# Reshaping a nanobody against a TonB C-terminal domain-containing protein

The target is a TonB C-terminal domain-containing protein from Pseudoalteromonas, possibly just one domain of it. The site spans strands and loops, mixing hydrophobic side chains with polar and charged ones.

Target: MKILCVFLLLITSQFVHGQTTSISDQRPLADIQVQFLDQQGRWHRLQKIPNHRYPQELLNVEGKGCVISHFDISTSGQVKNIKIANIDPTRFSKQLQKVTRQLIRDWRWPEQEQQTKLTMRFDYCYESDKTRDEITQHCITQSEQECD

Starting nanobody: EVQLVESGGGVVQPGGSLRLSCAASGFIFSNYAMYWYRQAAGIERELIASITSRGSTYYVDSVKGRFTISRDNSENTMYLQMNSLRAEDTGLYYCARAPLPIRPPPGYGEDDAGYWGQGTLVTVSS

Backbone model:
């Protein structure tokens, strides 16, 4: 049942090739880290988020920050009752809330054996002049701090 | 506290059988998918079998037809019946629990277990 990280392998196996094609080498980089809270209070990082790009609404304002959200997943895989529990920083809260709700709503969940409540944390990281590895490490570090 | 305790390992000759048990506590056992992993010396842990909360099973090819995973939700215990054991089955066998009682979306559903036992050693030798 291991899901191959083909997405990550594509990026790493195409080392530098996809980063420098036809664009300026000074373009800002962005990353998103996603975690879920288990019933014992531990956070678990999703190792891969398929086909996910930094939301344009955040790019437009160079937005960054973190969001904690609660929502339900029904037995049919439908997402319901999305609530935003935490957002930081305040200056991006409108954009962060909107993009996070859209991201959660657009995810396609398989059928579930029972209705379940999830708590998830989203960390949006955008920094000028960072390499891909640097922005990823920065975002992991941010995700280990409180989101308040 | 989530606890998973494996037992039933030992030394067995090729062609022999062993039954492993995993006693679980600290969570609602019937809500979670459960896993067996094994680790041979010098190799990363590998998933060998899984069982969903409702009893659906999965096996990797190398054990299919020889190993049977099962669970008893009333006893909070998972089992691995290992038949026709081979030398390459030697290793540490770990019981593991999924981190959430959900089926994840494609591309997110890691078979990374959230919680692990300490392992029970199985040695298959002449």
């Amino acid at each position: 049942m291991k899901i191959l990280c083909v997405f990550l392998l594509l990026i790493t196996s195409q080392f530098v090739h996809g980063q420098t094609t036809s664009i300026s080498d000074q373009r800002p980089l962005a990353d998103i880290q996603v975690q879920f809270l288990d019933q014992q209070g531990r956070w678990h990082r999703l190792q891969k988020i398929p086909n996910h790009r930094y939301p344009q609404e955040l790019l437009n304002v160079e937005g960054k920050g973190c969001v904690i959200s609660h929502f339900d997943i029904s037995t049919s895989g439908q997402v319901k009752n999305i609530k935003i529990a935490n957002i930081d920083p305040t200056r991006f809260s409108k954009q962060l809330q909107k993009v996070t709700r859209q991201l959660i709503r657009d995810w396609r969940w398989p059928e579930q054996e029972q209705q379940t409540k999830l708590t998830m944390r989203f960390d949006y990281c955008y920094e000028s002049d960072k390499t891909r590895d640097e922005i990823t490490q920065h975002c992991i570090t941010q995700s280990e701090q409180e989101c308040d | 506290e989530v606890q998973l305790v494996e037992s039933g390992g030992g030394v067995v000759q090729p062609g022999g059988s062993l039954r492993l048990s995993c006693a679980a506590s600290g969570f609602i056992f019937s809500n979670y998918a459960m896993y067996w992993y094994r680790q041979a010396a010098g190799i990363e842990r590998e998933l060998i079998a899984s069982i969903t909360s409702r009893g659906s099973t999965y096996y990797v090819d190398s054990v299919k037809g020889r190993f049977t995973i099962s669970r008893d939700n009333s006893e909070n215990t998972m089992y691995l019946q290992m038949n026709s054991l081979r030398a390459e089955d030697t290793g540490l066998y770990y019981c593991a629990r999924a981190p959430l009682p959900i089926r994840p979306p494609p591309g997110y559903g890691e078979d990374d277990a959230g919680y692990w036992g300490q392992g029970t050693l199985v040695t298959v030798s002449s």

Numbering runs sequentially along each chain and follows no antibody scheme. The nanobody starts out gripping the site mainly through CDR3, with CDR2 against target Glu113. Every structure and outcome here is computed rather than measured. Each step modifies the reference, meaning the best design so far.

## Step 1: Ile102 to Leu and Pro104 to Phe

In CDR3, Ile102 rests on target Trp109, Thr116 and Leu118, while Pro104 only grazes target Trp109 and Pro110. Changing them to Leu and Phe likely favors complex formation, and both carry forward. Leu102 keeps target Trp109 and Thr116, and Phe104 lies against target Phe36, Leu46 and Trp109. The ring plausibly fills an underused hydrophobic patch, though neither change is isolated here.

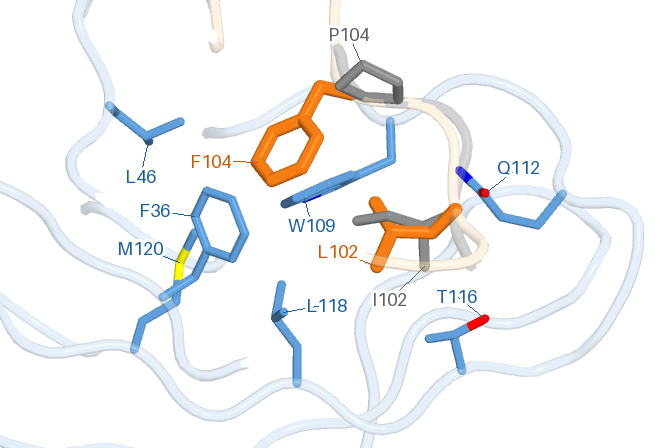
Ile102 to Leu and Pro104 to Phe near target Phe36, Leu46, Trp109 and Thr116, with old side chains gray, new ones orange and target residues blue. The close-ups each come from a single predicted structure, whose polar contacts are dashed; the discussion ignores those that don't recur across predictions.

## Step 2: Tyr108 to Met

Tyr108 in CDR3 touches target Ile49, Pro50 and Trp107, hydrogen bonding to the last. For the Met variant, predicted affinity rises, making it the reference. Met108 contacts target Leu46, Pro50 and Trp107, and binder Leu102 reaches target Leu118. A flexible hydrophobic chain may fit well enough to outweigh the lost hydrogen bond.

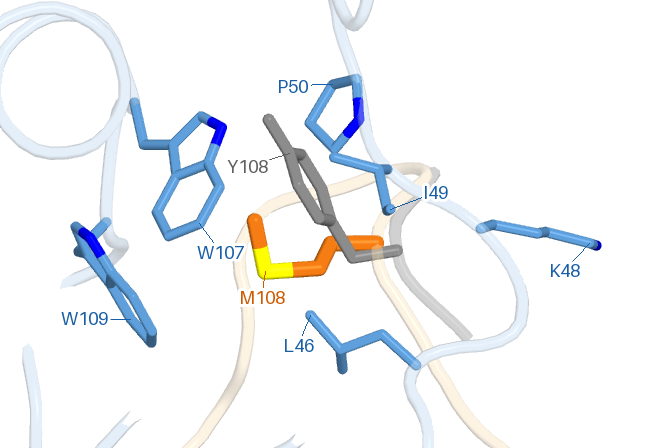
Tyr108 to Met among target Leu46, Ile49, Pro50 and Trp107.

## Step 3: Arg103 to Asn

Arg103 in CDR3 leans on target Pro110 and makes a backbone hydrogen bond to target Gln112. The change to Asn seems to hurt predicted binding and is dropped. Asn103 keeps that bond and adds one to the backbone of target Glu111, but binder Val2, Tyr32 and Arg54 each lose an interaction, perhaps outweighing the local gain.

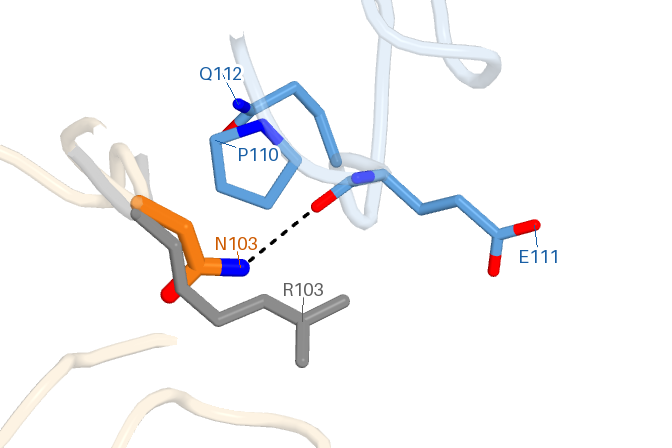
Arg103 to Asn beside target Pro110, Glu111 and Gln112.

## Step 4: Asn31 to Ser and Pro101 to Leu

Asn31 in CDR1 touches target Gln114; Pro101 in CDR3 meets target Gln39 and hydrogen bonds through its backbone to target Thr116. Following these changes, the modelled complex shows greatly impaired binding, so the reference stands. No reliable arrangement emerges. Proline may brace the loop, but either change could be responsible.

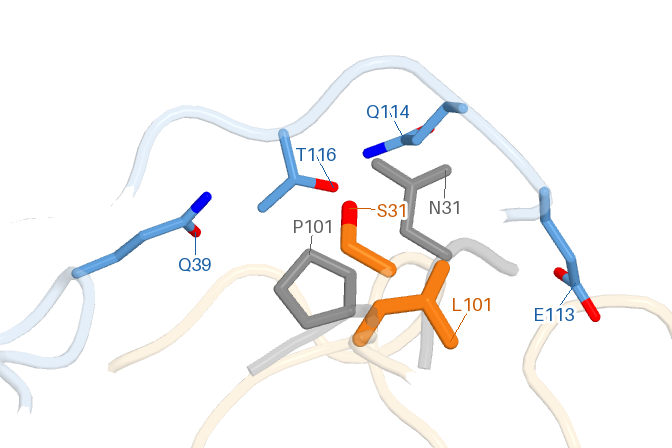
Pro101 to Leu and Asn31 to Ser near target Gln39, Gln114 and Thr116.

## Step 5: Arg97 to Asn and Leu100 to Lys

In CDR3, Arg97 hydrogen bonds to target Gln40, and Leu100 nestles against target Phe36, Asp38 and Leu118. This pair likely disfavors complex formation strongly and is discarded. The binder's placement becomes uncertain. Burying lysine's charge among hydrophobic neighbors could be costly, as could removing the arginine.

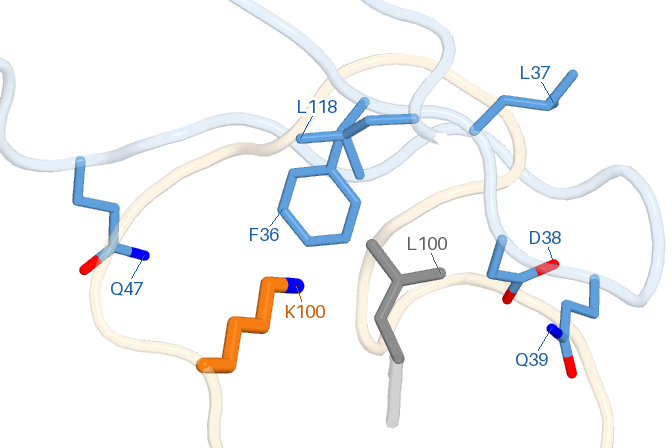
Leu100 to Lys, with the variant laid onto the earlier pose, near target Phe36, Asp38 and Leu118.

## Step 6: Leu100 to Tyr

Now Leu100 alone, still against target Phe36, Asp38 and Leu118, becomes Tyr. Predicted affinity falls steeply, and leucine stays. There is no dependable model of the new contacts, but together with the lysine result this suggests a spot suited to a modest aliphatic side chain.

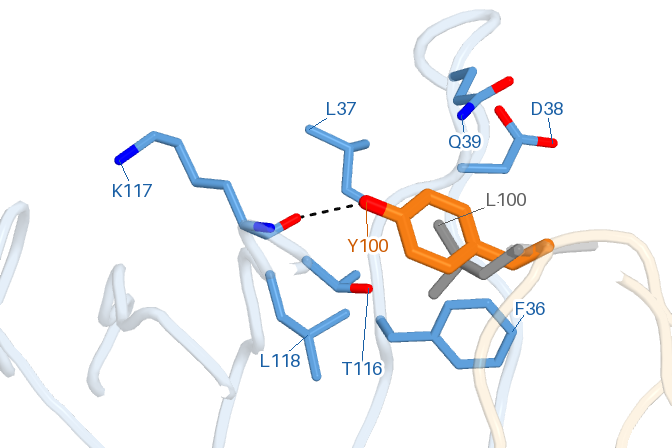
Leu100 to Tyr beside target Phe36, Asp38 and Leu118.

## Step 7: Ser53 to Thr and Tyr115 to Phe

Ser53 in CDR2 hydrogen bonds to target Glu113; Tyr115 in CDR3 bonds to target Asp38 and touches target Gln40 and Arg42. The changes seem to hurt in the prediction, and neither is kept. Thr53 makes no lasting contact, and Phe115, lacking the hydroxyl, lets go of target Asp38. Either lost hydrogen bond could matter.

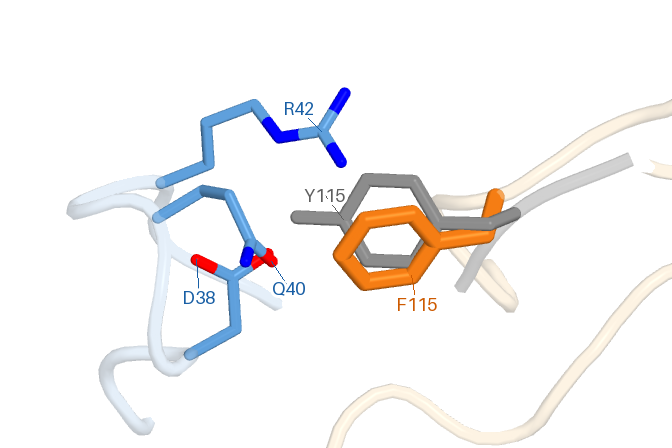
Tyr115 to Phe beside target Asp38, Gln40 and Arg42.

## Step 8: Ser53 to Lys and Pro105 to Phe

Ser53 bonds to target Glu113, while Pro105 in CDR3 sits on target Arg108 and Trp109. With Lys and Phe in their places, computed binding is severely impaired, and the reference holds. The complex cannot be modelled with confidence, so contacts offer no explanation, although both replacements add bulk.

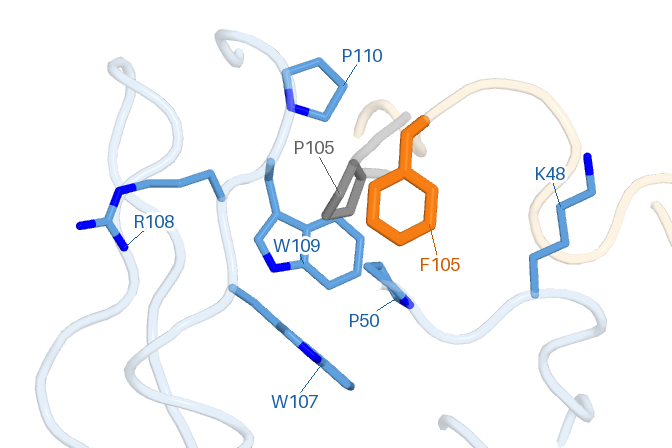
Pro105 to Phe near target Arg108, Trp109 and Pro110.

## Step 9: Arg54 to Asp and Leu102 to Phe

Arg54 in CDR2 forms a salt bridge and a backbone hydrogen bond with target Glu113; Leu102 contacts target Trp109, Thr116 and Leu118. The pair likely disfavors complex formation by a wide margin and is set aside. Asp54 puts a negative charge near target Glu113, suggesting repulsion. Phe102 additionally reaches target Ile73 but may crowd its neighbors.

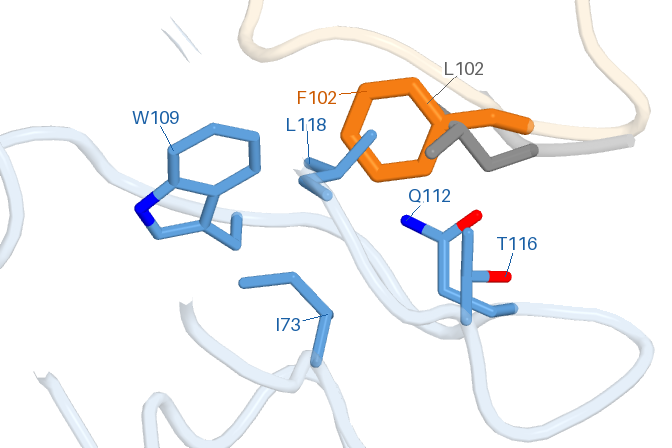
Leu102 to Phe among target Ile73, Trp109, Thr116 and Leu118.

## Step 10: Pro105 to Tyr

Pro105, lying on target Arg108 and Trp109, becomes Tyr. Expected affinity falls, so proline remains. Tyr105 keeps both partners and adds target Pro110, while binder Met108 loses target Leu46. Proline's restraint on the backbone may be worth more than extra aromatic surface, which would also fit step 8.

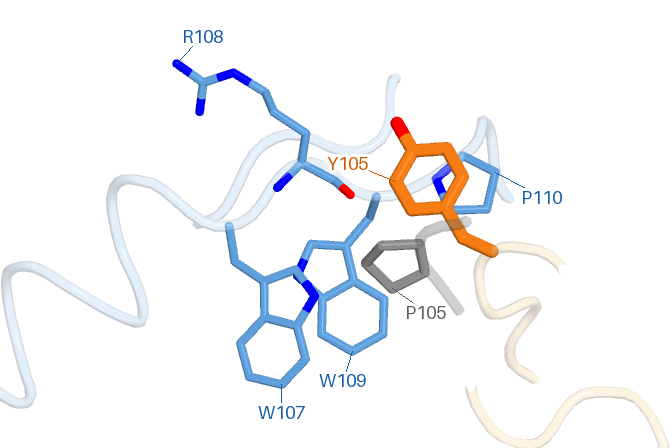
Pro105 to Tyr beside target Arg108, Trp109 and Pro110.

## Step 11: Thr52 to Tyr and Phe104 to Ser

Thr52 in CDR2 only brushes target Glu113, whereas Phe104 covers target Phe36, Leu46 and Trp109. These changes seem to hurt predicted binding badly and are dropped. Tyr52 remains marginal, and Ser104 scarcely reaches target Trp109 and Pro110. Uncovering the hydrophobic patch is the likelier cause, though Tyr52 may contribute.

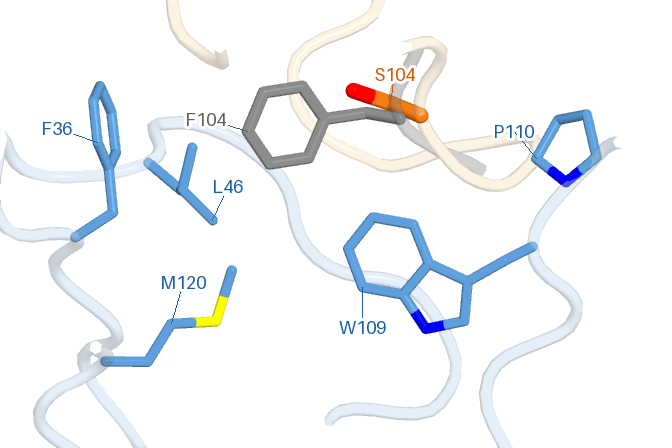
Phe104 to Ser near target Phe36, Leu46 and Trp109.

## Step 12: Arg54 to Asp

Arg54, the salt-bridge partner of target Glu113, now becomes Asp by itself. The modelled complex shows impaired binding, and arginine stays. Asp54 hardly meets the glutamate, and binder Ser53 loses its hydrogen bond there, consistent with charge repulsion. The penalty is smaller than in step 9, implying that Phe102 adds its own cost.

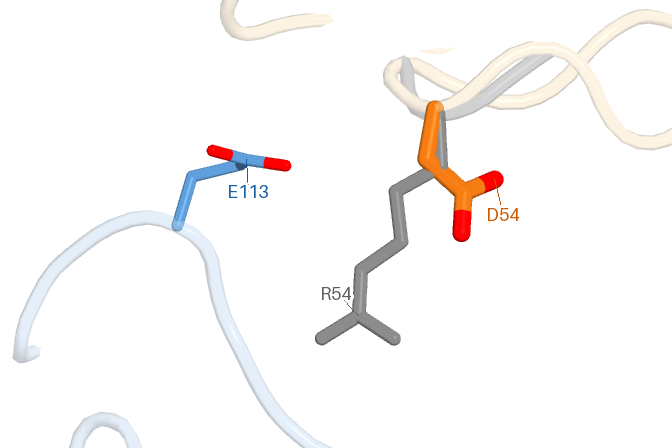
Arg54 to Asp beside target Glu113, with the old binder laid onto the new pose.

## Step 13: Leu102 to Tyr

Leu102, seated against target Trp109, Thr116 and Leu118, becomes Tyr. This likely disfavors complex formation heavily and is not kept. Tyr102 has the same partners, and binder Arg54 loses its backbone hydrogen bond, which hardly explains so large an effect. As with Phe, the ring may be too bulky.

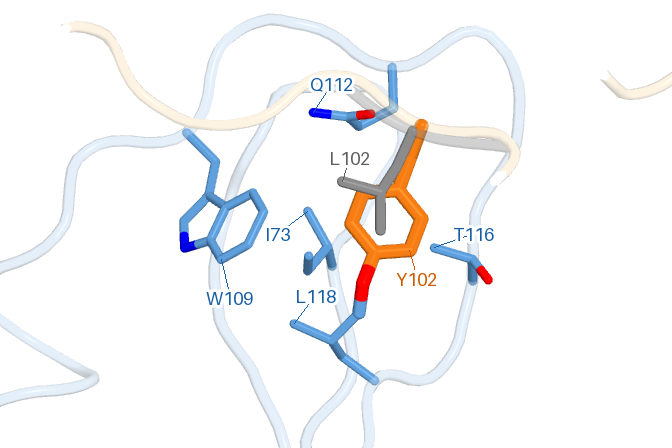
Leu102 to Tyr among target Trp109, Thr116 and Leu118.

## Step 14: Ala113 to Pro

Ala113 in CDR3 has no persistent target contact. The change to Pro seems to help predicted binding and joins the reference. Pro113 merely skims target His44, but binder Gly109 gains a backbone-to-backbone hydrogen bond with target Gln47, which binder Asp111 also now touches. Proline probably acts indirectly, by shaping the loop.

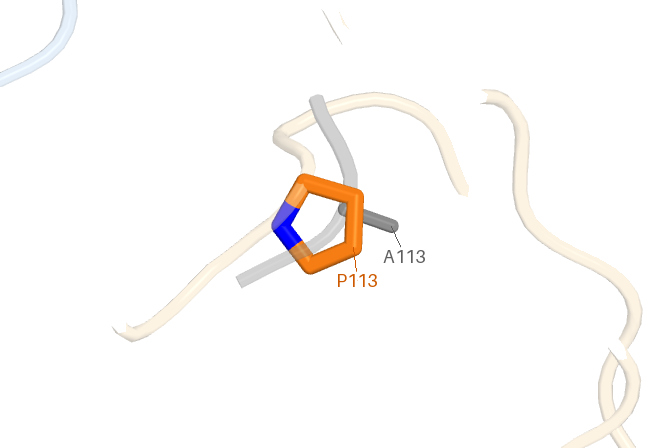
Ala113 to Pro, with no target residue close enough to draw.

## Step 15: Arg103 to Asn and Gly109 to Trp

In CDR3, Arg103 contacts target Pro110 and Gln112, while Gly109 pairs backbones with target Gln47 and Lys48. Following both changes, the complex shows improved computed binding and becomes the reference. Binder Trp109 preserves the pairing and lays its ring on both residues. Asn103 again bonds to the backbone of target Glu111, a residue now salt-bridged to binder Arg54. Since Asn103 alone is unfavorable in step 3, tryptophan plausibly drives the gain, though the background now includes Pro113.

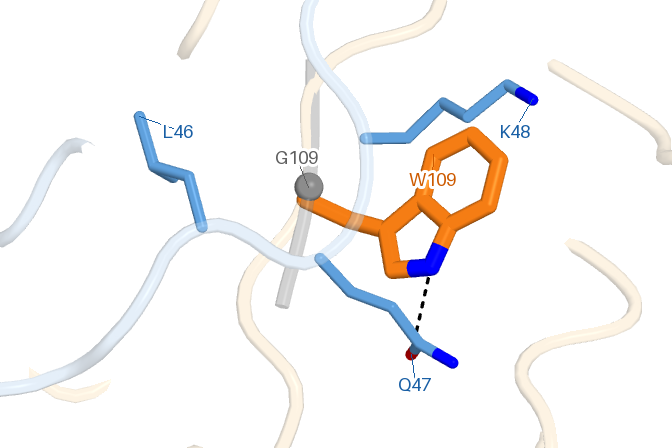
Gly109 to Trp beside target Leu46, Gln47 and Lys48.

## Step 16: Gly107 to Tyr and Glu110 to Asp

In CDR3, Gly107 lightly touches target Lys48, Ile49 and Pro50, and Glu110 rests on target Phe36. For this variant, predicted affinity falls, leaving the reference intact. Tyr107 meets target Pro50, and Asp110 trades target Phe36 for a hydrogen bond to target His44. Losing glycine's flexibility or glutamate's reach might be responsible.

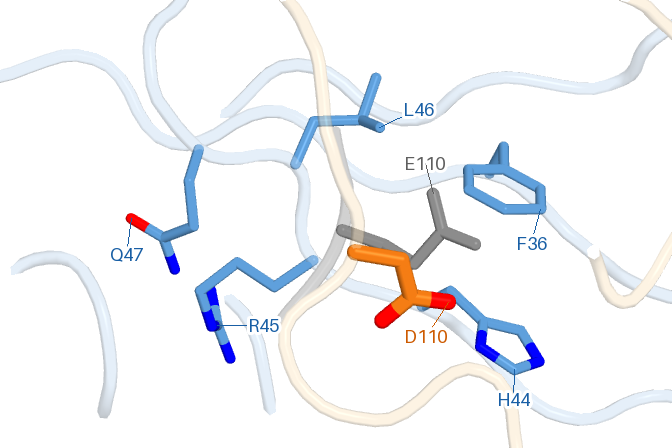
Glu110 to Asp near target Phe36 and His44.

## Step 17: Arg54 to Gly

Arg54 now forms salt bridges with target Glu111 and Glu113. Changing it to Gly likely leaves complex formation about the same, and the reference keeps arginine. Gly54 only grazes target Glu113. The bridges apparently contribute little overall, so the earlier aspartate penalty probably reflects the added negative charge.

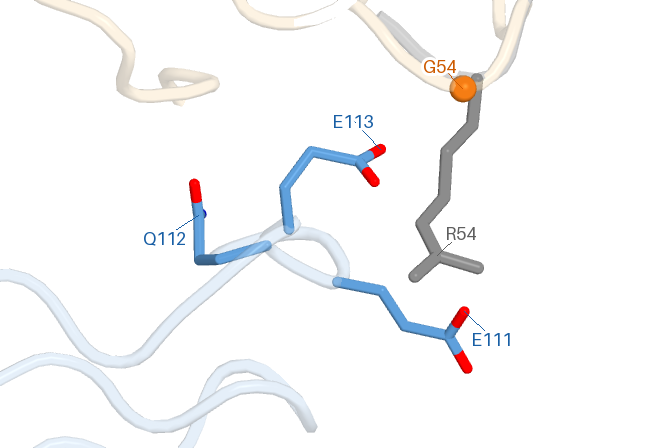
Arg54 to Gly near target Glu111 and Glu113.

## Step 18: Asn103 to Trp and Asp112 to Thr

In CDR3, Asn103 hydrogen bonds to target Glu111 and Gln112, and the Asp112 backbone bonds to target His44. Predicted affinity for this variant drops sharply, and it is discarded. Trp103 touches target Pro110 but loses the Glu111 bond, while Thr112 has no stable partner. Either loss may loosen the loop.

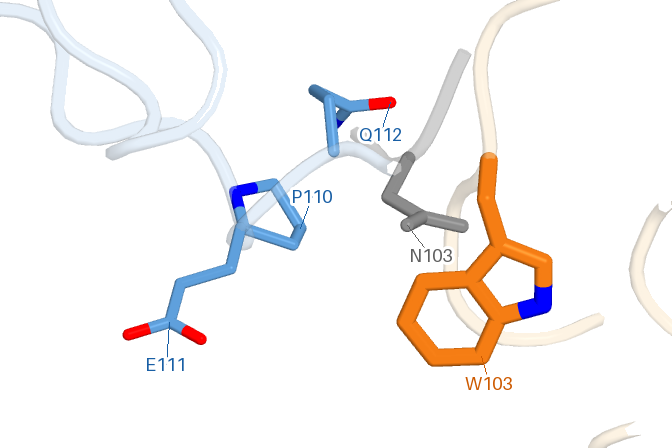
Asn103 to Trp beside target Pro110, Glu111 and Gln112.

## The final design and what the target wants

The best design comes from step 15 and is predicted to bind far better than the start. It carries Leu102, Asn103, Phe104, Met108, Trp109 and Pro113, all in CDR3.

Final nanobody: EVQLVESGGGVVQPGGSLRLSCAASGFIFSNYAMYWYRQAAGIERELIASITSRGSTYYVDSVKGRFTISRDNSENTMYLQMNSLRAEDTGLYYCARAPLPLNFPPGMWEDDPGYWGQGTLVTVSS

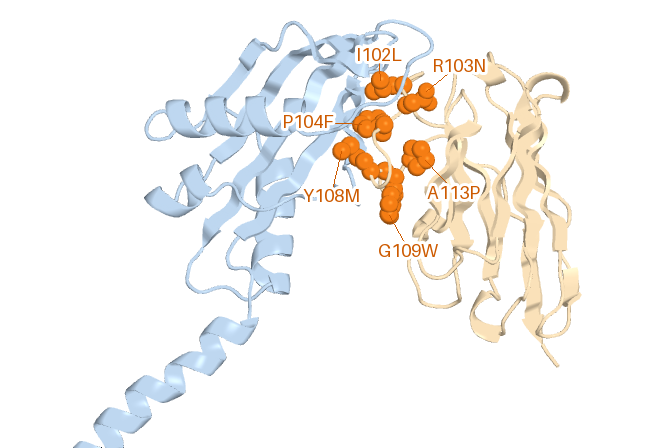
The whole final complex, with the target pale blue, the binder pale orange and side chains that differ from the start as orange spheres.

The predictions favor a hydrophobic CDR3 with closely matched side-chain sizes: leucine at 100 against target Phe36, leucine at 102 against target Trp109 and Leu118, phenylalanine at 104 across target Phe36, Leu46 and Trp109, and methionine at 108 by target Pro50 and Trp107. They also favor prolines at binder positions 105 and 113 and, alongside Asn103, tryptophan at 109 over target Gln47 and Lys48.

They disfavor aromatic rings at binder positions 100, 102 and 105, and negative charge at 54, where arginine itself seems dispensable. Binder Ser53, Pro101, Glu110, Asp112 and Tyr115 look worth preserving, though that evidence comes only from paired changes.